# Substitutions in a minibinder directed at a bacterial amidohydrolase

The target was an amidohydrolase from Pseudomonadota, possibly a single domain of the enzyme.

Target sequence: MIGAHLYPHWFDLPPDHAKYYPFYAKCCELGVPIQMQVGQSMVYAKEQPMRSVGRPILLDGIACDFPELKLIGIHVGIPWTDEMIAMAWKHENVFIGSDAHSPKYWPPAFVNYINSYGQDKVLFGTDFPVLGFKRTMDEVLALGLRADPLRKFLRDNALRVYAIK

Starting sequence of the 76-residue minibinder: MKTFEEKAQELFEQFAEEARDWFREKSGNEDLEVTVRPYYFYSLGGLSAIFILSVPDDDDDDDDDDIVMIVHFHFP

Predicted complex (target, then binder):
Amino acid sequence: MIGAHLYPHWFDLPPDHAKYYPFYAKCCELGVPIQMQVGQSMVYAKEQPMRSVGRPILLDGIACDFPELKLIGIHVGIPWTDEMIAMAWKHENVFIGSDAHSPKYWPPAFVNYINSYGQDKVLFGTDFPVLGFKRTMDEVLALGLRADPLRKFLRDNALRVYAIK
Amino acid sequence: MKTFEEKAQELFEQFAEEARDWFREKSGNEDLEVTVRPYYFYSLGGLSAIFILSVPDDDDDDDDDDIVMIVHFHFP
Repeated sequence: MIGAHLYPHWFDLPPDHAKYYPFYAKCCELGVPIQMQVGQSMVYAKEQPMRSVGRPILLDGIACDFPELKLIGIHVGIPWTDEMIAMAWKHENVFIGSDAHSPKYWPPAFVNYINSYGQDKVLFGTDFPVLGFKRTMDEVLALGLRADPLRKFLRDNALRVYAIK
Repeated sequence: MKTFEEKAQELFEQFAEEARDWFREKSGNEDLEVTVRPYYFYSLGGLSAIFILSVPDDDDDDDDDDIVMIVHFHFP
């Protein structure tokens, strides 16, 4: 098992709720990173609509309380990408997953972050089958990222964060 | 009804086929070997995984022929 995943929207509890802390402590014990579903939930169930409980700013307390825990805020943190970038910038243990949203719709500040001072912080993803591999790769390559940030984004960051050899 | 594992295997196979097609198209080599390896997560609220894609690097003497792709997916 290479990591853990938490879906706070599914449980209708924000990610900093005390009920999750035993899970975070276990991940620290196991030395595995957590993917955190943050940003808005686009899931709609007419009979049981899902609340968006995961603003990226809520990762701040978790990252302070568990400094050895690697936290990956996924889905670009959209529509609060500025909060997601702020968390990744502030905390050594916070990273960003770039899945679920087509690269051509990423906020310009996020593209600049990948290509500049955030080049060690962002991991490529698709959230397949939400986005297909072909479209996502073609759109990433069209962004015009510099060679070193692009290699980190597509490869090096994930290998380091997940400790894959 | 399909099990959790059977659904995960189907998603892996669909992803692998799409990724293989893309690399073969871009390289112009219909026989390009593309290895796809799944790594699974312990998930609260569904299934999550990453898939690691490996392709031969043409005419490069470095050992950086792997491309790591994070394909996050989940279902309840």

The site spanned the target's N-terminal segment (Met1 to Tyr7), the strand residue Gln35, a largely hydrophobic surface around Phe128 and Phe133, and the C-terminal region around Tyr162. The binder's first helix lay across target Phe133, its second strand paired with the N-terminal segment, and its fourth strand ran beside target Asp127 and Phe128.

All structures and changes in binding were computed rather than measured, and express how a structure prediction model judged each variant's interface. Each step applied script-chosen substitutions to the running best, initially the starting design.

## Step 1: A19P/S48Y

Binder Ala19, in the helix, rested against target Phe133, and Ser48, in the third strand, against target His5. The pair was predicted to be tolerated, but was not carried forward. Both new residues kept those partners, although binder Phe15 and Phe23 lost contact with target Phe133, perhaps because proline perturbed the helix.

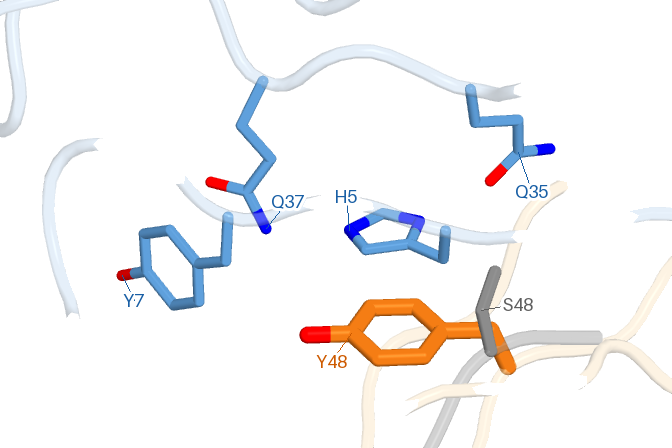
S48Y, with the old side chain in gray, the new in orange, and target His5, Tyr7, Gln35 and Gln37 in blue. Dashes in these pictures mark polar contacts in a single prediction; the discussion ignores those that don't recur across predictions.

## Step 2: L11V/Y40W/I70Y

In the binder, helical Leu11 touched target Pro129, first-strand Tyr40 grazed the target's N-terminus, and fourth-strand Ile70 met target Ala158 and Tyr162. The modelled interface was essentially unchanged, and the running best stood. Val11 shifted to target Phe128 and Trp40 remained peripheral, while Tyr70 hydrogen-bonded to target Asp99 and the Ser98 backbone. These polar contacts may have offset the hydrophobic ones given up.

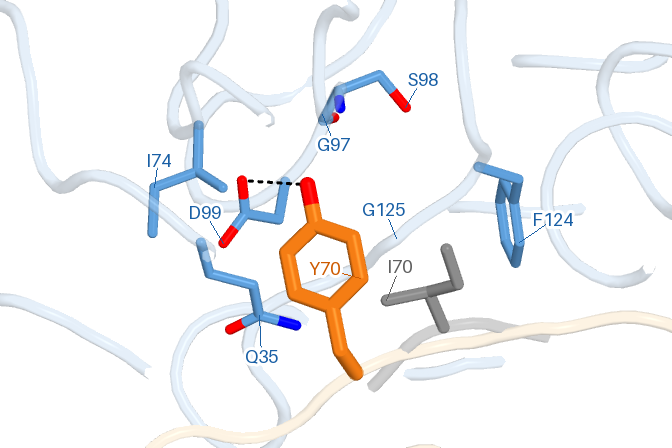
I70Y among target Gln35, Ile74, Gly97, Ser98 and Asp99.

## Step 3: E18W/I70L

Binder Glu18 lay against target Gly132 and Phe133, hydrogen-bonding to the latter's backbone, while Ile70 contacted target Ala158 and Tyr162. The modelled interface deteriorated sharply, and the variant was discarded. It could not be placed reliably, leaving its contacts unknown. Tryptophan cannot accept a hydrogen bond as a carboxylate does, which offers one explanation, but Leu70 may also have contributed.

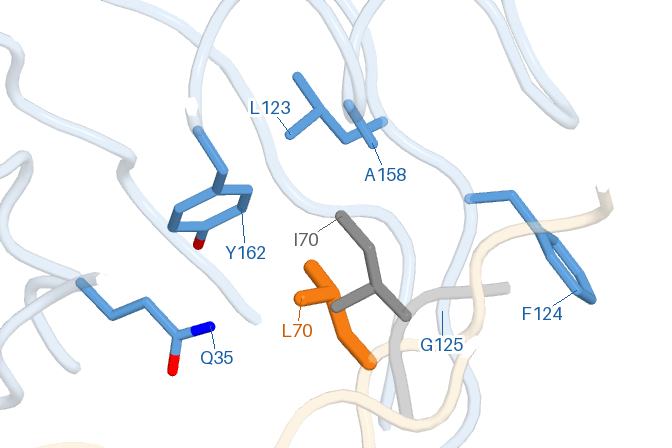
I70L with target Gln35, Leu123, Phe124, Ala158 and Tyr162.

## Step 4: E18P/I50S/V71I

Binder Glu18, the partner of the target Phe133 backbone, was replaced alongside two strand residues: Ile50, which touched target Ile2 and Tyr162, and Val71, which touched target Phe128. The combination was predicted to be damaging and was dropped. Pro18 made no stable contact, Ser50 and Ile71 only brushed the target, and binder Glu25 lost its salt bridge to target Lys134. Lost hydrogen bonding and reduced hydrophobic burial were both plausible causes.

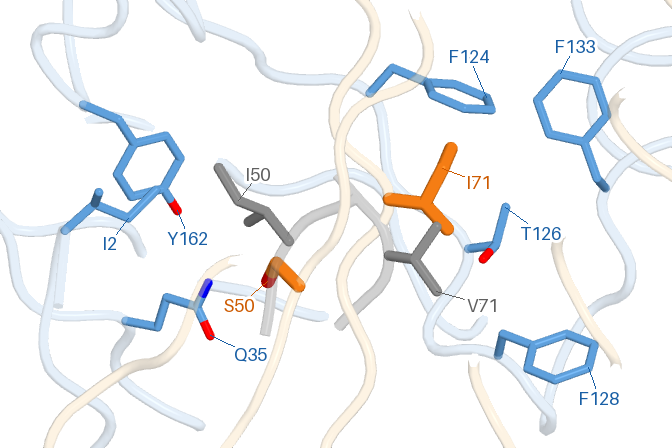
V71I and I50S with target Ile2, Gln35, Phe124, Thr126, Phe128 and Tyr162.

## Step 5: K26Q/I70Q/P76A

Lys26 in the binder's helix formed a salt bridge with target Asp138, Ile70 lay on target Ala158 and Tyr162, and terminal Pro76 had no consistent partner. The modelled interface held level, leaving the running best in place. Gln26 gave up the salt bridge, whereas Gln70 hydrogen-bonded to target Gln35 and Tyr162 and paired its backbone with target Thr126, possibly in compensation.

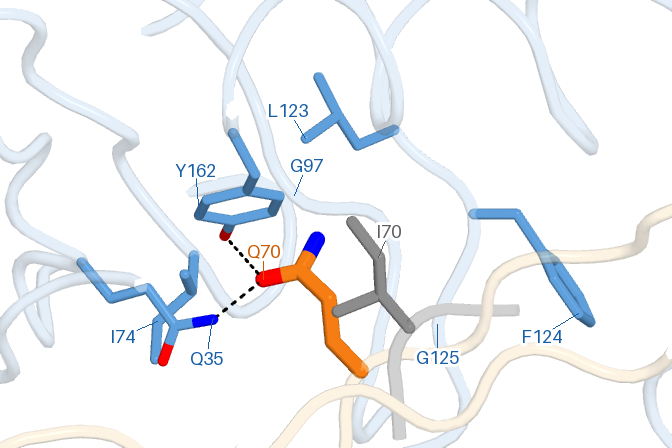
I70Q beside target Gln35, Leu123 and Tyr162.

## Step 6: F41D/L44Q/L53Y

Binder Phe41, in a loop, covered target Ile2, Gly3, Ala4, Gln35 and Tyr162. In the binder's strands, Leu44 paired with the target backbone and contacted target Leu6, Phe11 and Phe23, while Leu53 met target Phe133. The modelled interface deteriorated, and the substitutions were not retained. No dependable binding geometry emerged. Placing charged or polar groups against these largely nonpolar surfaces was probably costly, though no single substitution could be blamed.

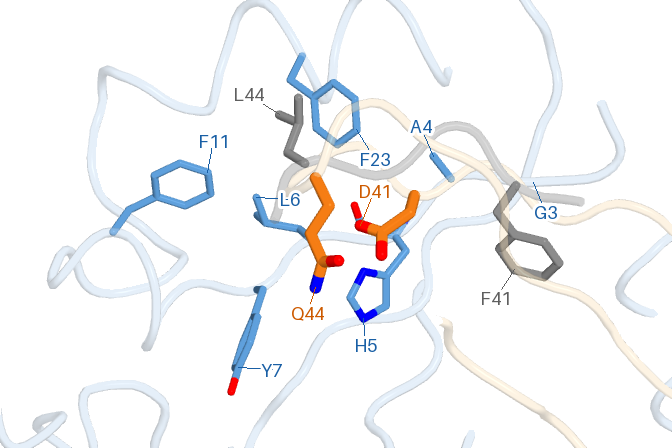
F41D and L44Q, laid onto the earlier design's pose, with target Gly3 to Tyr7, Phe11 and Phe23.

## Step 7: F23L/E25D/L44W

On the binder's helix, Phe23 touched target Phe133 and Glu25 paired with target Lys134; binder Leu44 occupied the patch formed by target Leu6, Phe11 and Phe23. This set was predicted to be tolerated, without displacing the running best. Leu23 and Asp25 both disengaged. Trp44 lost the backbone bond to target Tyr7 but kept the patch and reached target Tyr20, suggesting room there for a larger hydrophobic group.

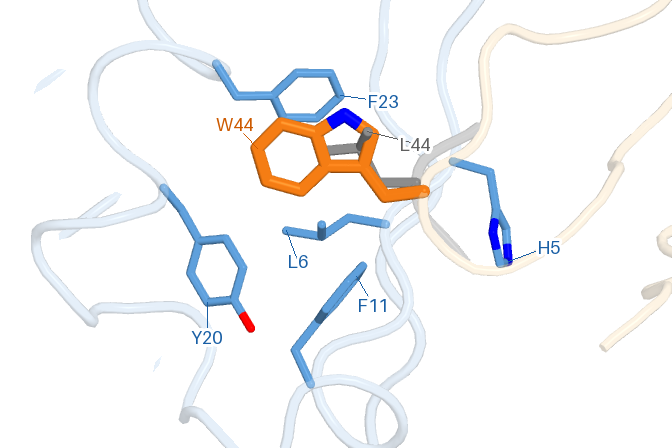
L44W with target His5, Leu6, Phe11, Tyr20 and Phe23.

## Step 8: K26R/I70Q

Binder Lys26, paired with target Asp138, and Ile70, against target Ala158 and Tyr162, were changed again. No appreciable difference was predicted, and neither substitution was kept. Arg26 merely skimmed target Leu141 despite retaining the charge, while Gln70 again hydrogen-bonded to target Gln35 and Tyr162. The salt bridge thus seemed dispensable, at least alongside Gln70.

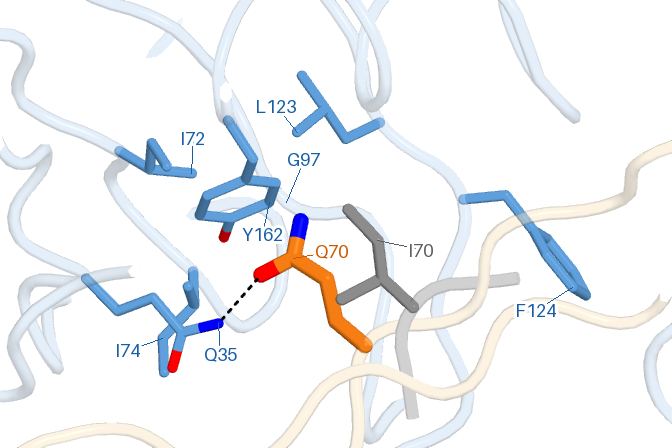
I70Q with target Gln35, Ile72, Leu123, Phe124 and Tyr162.

## Step 9: F15P/H74L

Binder Phe15, in the helix, contacted target Phe128 and Phe133, and His74, in the terminal loop, touched target Tyr7. The modelled interface neither improved nor deteriorated, so the running best remained. Pro15 retained only target Phe128, and Leu74 made glancing contact with target Tyr7 and Gln37. The contacts did not explain why these losses cost so little.

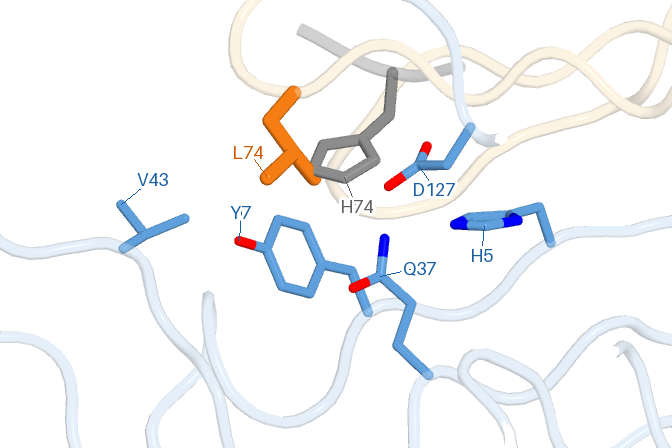
H74L near target His5, Tyr7, Gln37 and Asp127.

## Step 10: G45L/H74Y

The binder's loop residue Gly45 lay just within reach of target Tyr7, Trp10 and Phe11, while His74 rested on target Tyr7. Together the substitutions were predicted to be tolerated, and they were not adopted. Leu45 engaged target Tyr7 and Trp10, and Tyr74 moved to target Asp127 and Val130. However, the binder's second strand lost its backbone bonds to target His5, which may have cancelled those gains.

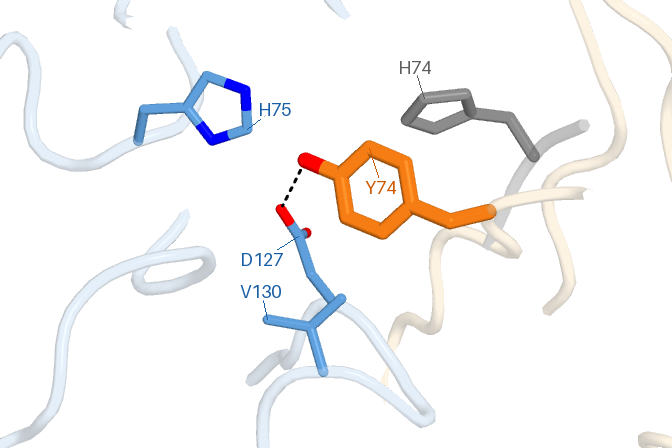
H74Y, with the old binder laid onto the new pose, beside target His75, Asp127 and Val130.

## Step 11: E18D/F41I

Binder Glu18 hydrogen-bonded to the target Phe133 backbone, and Phe41 spanned the target's N-terminal segment, Gln35 and Tyr162. The modelled interface improved, and this variant became the running best. Asp18 preserved the hydrogen bond and touched target Phe128. Ile41 kept target Gly3, Ala4 and Tyr162, exchanging target Ile2 and Gln35 for His5. A shorter acid and a compact, branched hydrophobic residue may have fitted more closely, but their contributions could not be separated.

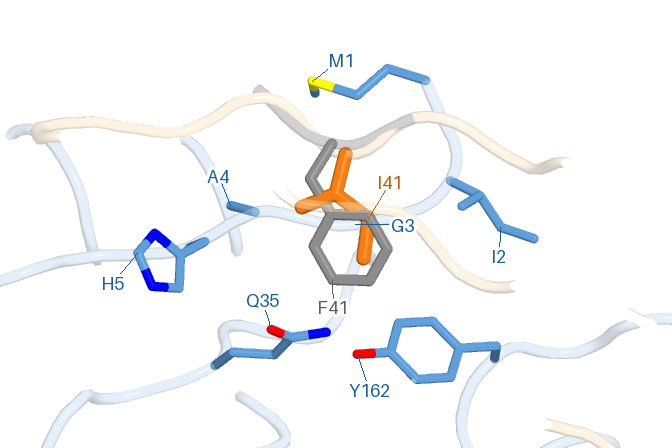
F41I against target Met1 to His5, Gln35 and Tyr162.

## Step 12: W22P/I50F/P76I

Trp22 in the binder's helix nestled among target Phe133, Lys134, Met137 and Leu141 and hydrogen-bonded to target Asp138. Binder Ile50 touched target Tyr162, and Pro76 had no regular partner. The set was predicted to be severely damaging and was discarded. The binder's placement became uncertain. Proline removed the broad indole surface and probably distorted the helix, although crowding by Phe50 could also have mattered.

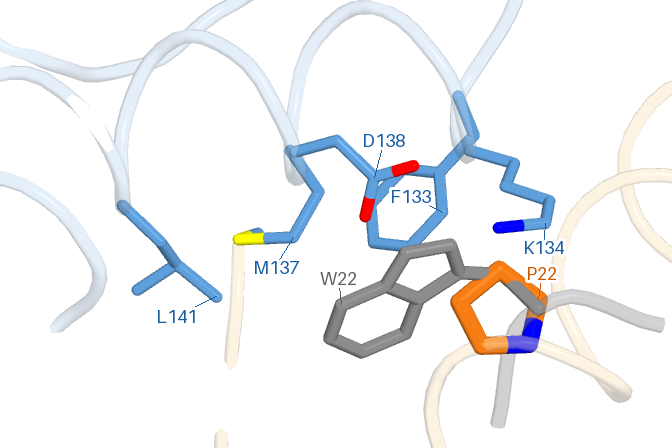
W22P with target Phe133, Lys134, Met137, Asp138 and Leu141.

## Step 13: Y40P/Y42F/H72N

Binder Tyr40 grazed target Met1 and Ile2, while second-strand Tyr42 touched target Met1 and Phe23 and paired with the backbone of target Gly3 and His5. Binder His72, in the fourth strand, contacted target His5 and Ile74 and hydrogen-bonded to target Gln35 and Asp127. The combination was predicted to be strongly advantageous and became the running best.

Pro40 stayed peripheral, and Phe42 kept its predecessor's contacts. Asn72 hydrogen-bonded to target Gln35 and Asp99 and paired with the backbone of target Thr126 and Phe128, while binder His74 gained a backbone bond to target Phe128. The small amide, both donor and acceptor, may have suited this polar pocket and allowed closer strand pairing, although H72N was never tested alone.

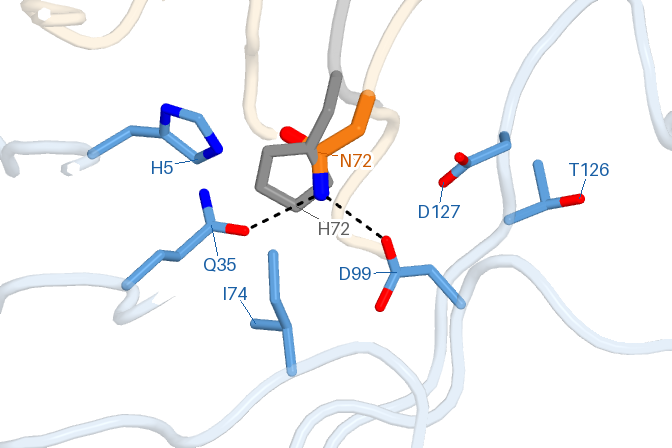
H72N among target His5, Gln35, Ile74, Asp99, Thr126 and Asp127.

## Step 14: F15Y/I52L/D66Q

Binder Phe15 lay against target Phe128 and Phe133, third-strand Ile52 against target Ile164, and loop residue Asp66 against target Arg155. A large deterioration of the modelled interface followed, and the running best was retained. Tyr15 hydrogen-bonded to target Thr126 and Gln66 to target Arg155, but Leu52 made only faint contact and binder Asp18 lost its bond to target Phe133. The added hydroxyl may have displaced the helix, and removing a negative charge beside arginine may have added to the cost.

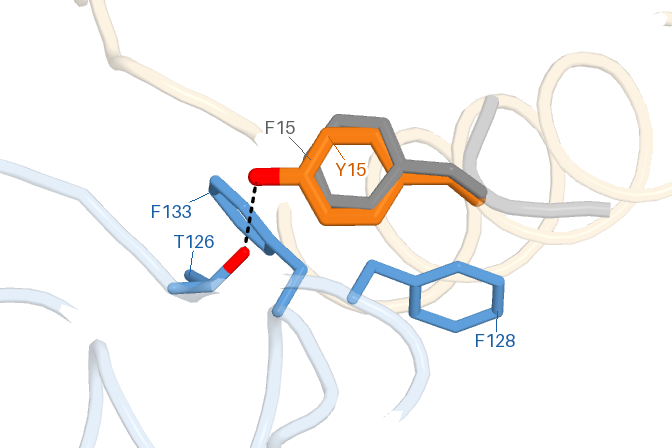
F15Y with target Thr126, Phe128 and Phe133.

## Step 15: F23M/I41M/D66S

Binder Phe23 touched target Phe133, Ile41 covered target Gly3 to His5 and Tyr162, and Asp66 adjoined target Arg155. These substitutions were predicted to be highly damaging and were dropped. Met23 disengaged, Met41 traded target His5 for Gln35, and Ser66 scarcely reached target Arg155. Binder Asn72 and His74 also lost their backbone bonds to target Phe128. This loosened pairing was a likelier cause than the lost contact at binder position 23, since Leu23 had shed that contact in a tolerated variant.

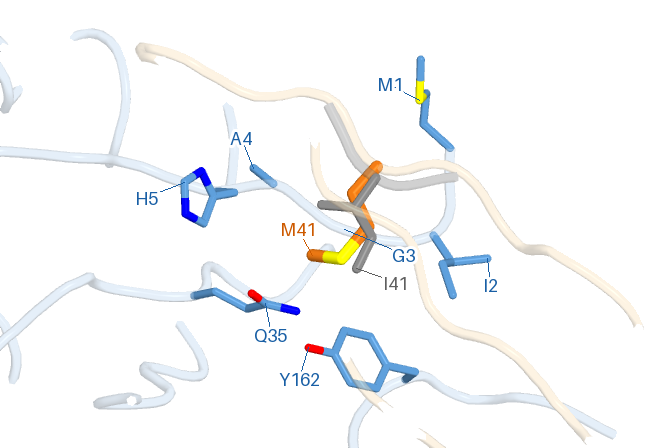
I41M beside target Met1 to His5, Gln35 and Tyr162.

## Step 16: F23N/F73R

Binder Phe23 contacted target Phe133, and fourth-strand Phe73 contacted target Phe128. The modelled interface deteriorated markedly, and neither substitution was kept. Asn23 had no lasting partner, Arg73 only brushed target Asp127 and Pro129, and binder Asn72 lost its backbone bond to target Thr126. Replacing aromatic rings with polar groups may have disturbed both the interface and the binder's own core.

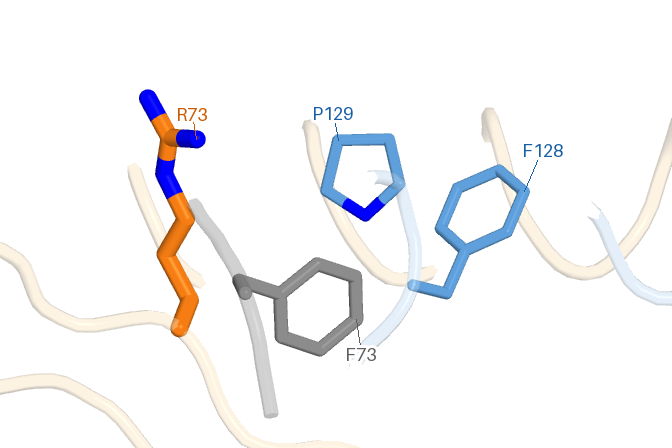
F73R near target Phe128 and Pro129.

## The final design: E18D/Y40P/F41I/Y42F/H72N

The overall best design arose in step 13 and retained the substitutions of step 11. Its modelled interface was confidently predicted and greatly improved over the start.

Final sequence: MKTFEEKAQELFEQFAEDARDWFREKSGNEDLEVTVRPYPIFSLGGLSAIFILSVPDDDDDDDDDDIVMIVNFHFP

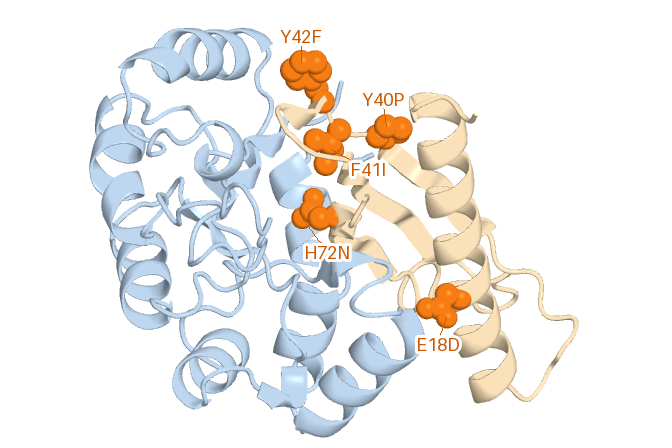
The whole final complex, with the target in pale blue, the binder in pale orange, and side chains that differ from the start as orange spheres.

Because substitutions always came in groups, preferences at single positions remained inferences. The predictions favored a binder that paired its backbone with both the target's N-terminal segment and the stretch from target Phe124 to Phe128. Along the first, they favored isoleucine at binder position 41, an aromatic ring at 42 and a hydrophobic side chain at 44. Along the second, they favored asparagine at binder position 72, facing target Gln35 and Asp99, and phenylalanine at 73, while position 70 accepted isoleucine, tyrosine or glutamine. On the helix, they favored a short acid at 18 and tryptophan at 22, both engaging target Phe133; the salt bridges from binder positions 25 and 26 appeared less important.

The predictions disfavored combinations that removed the binder's acid at 18 or 66, replaced its Trp22 or Ile50, added a hydroxyl to its Phe15, or put strongly polar side chains at 23, 41, 44 or 73. Overall, they favored side chains that covered the target's hydrophobic patches while leaving the hydrogen bonds to its backbone intact.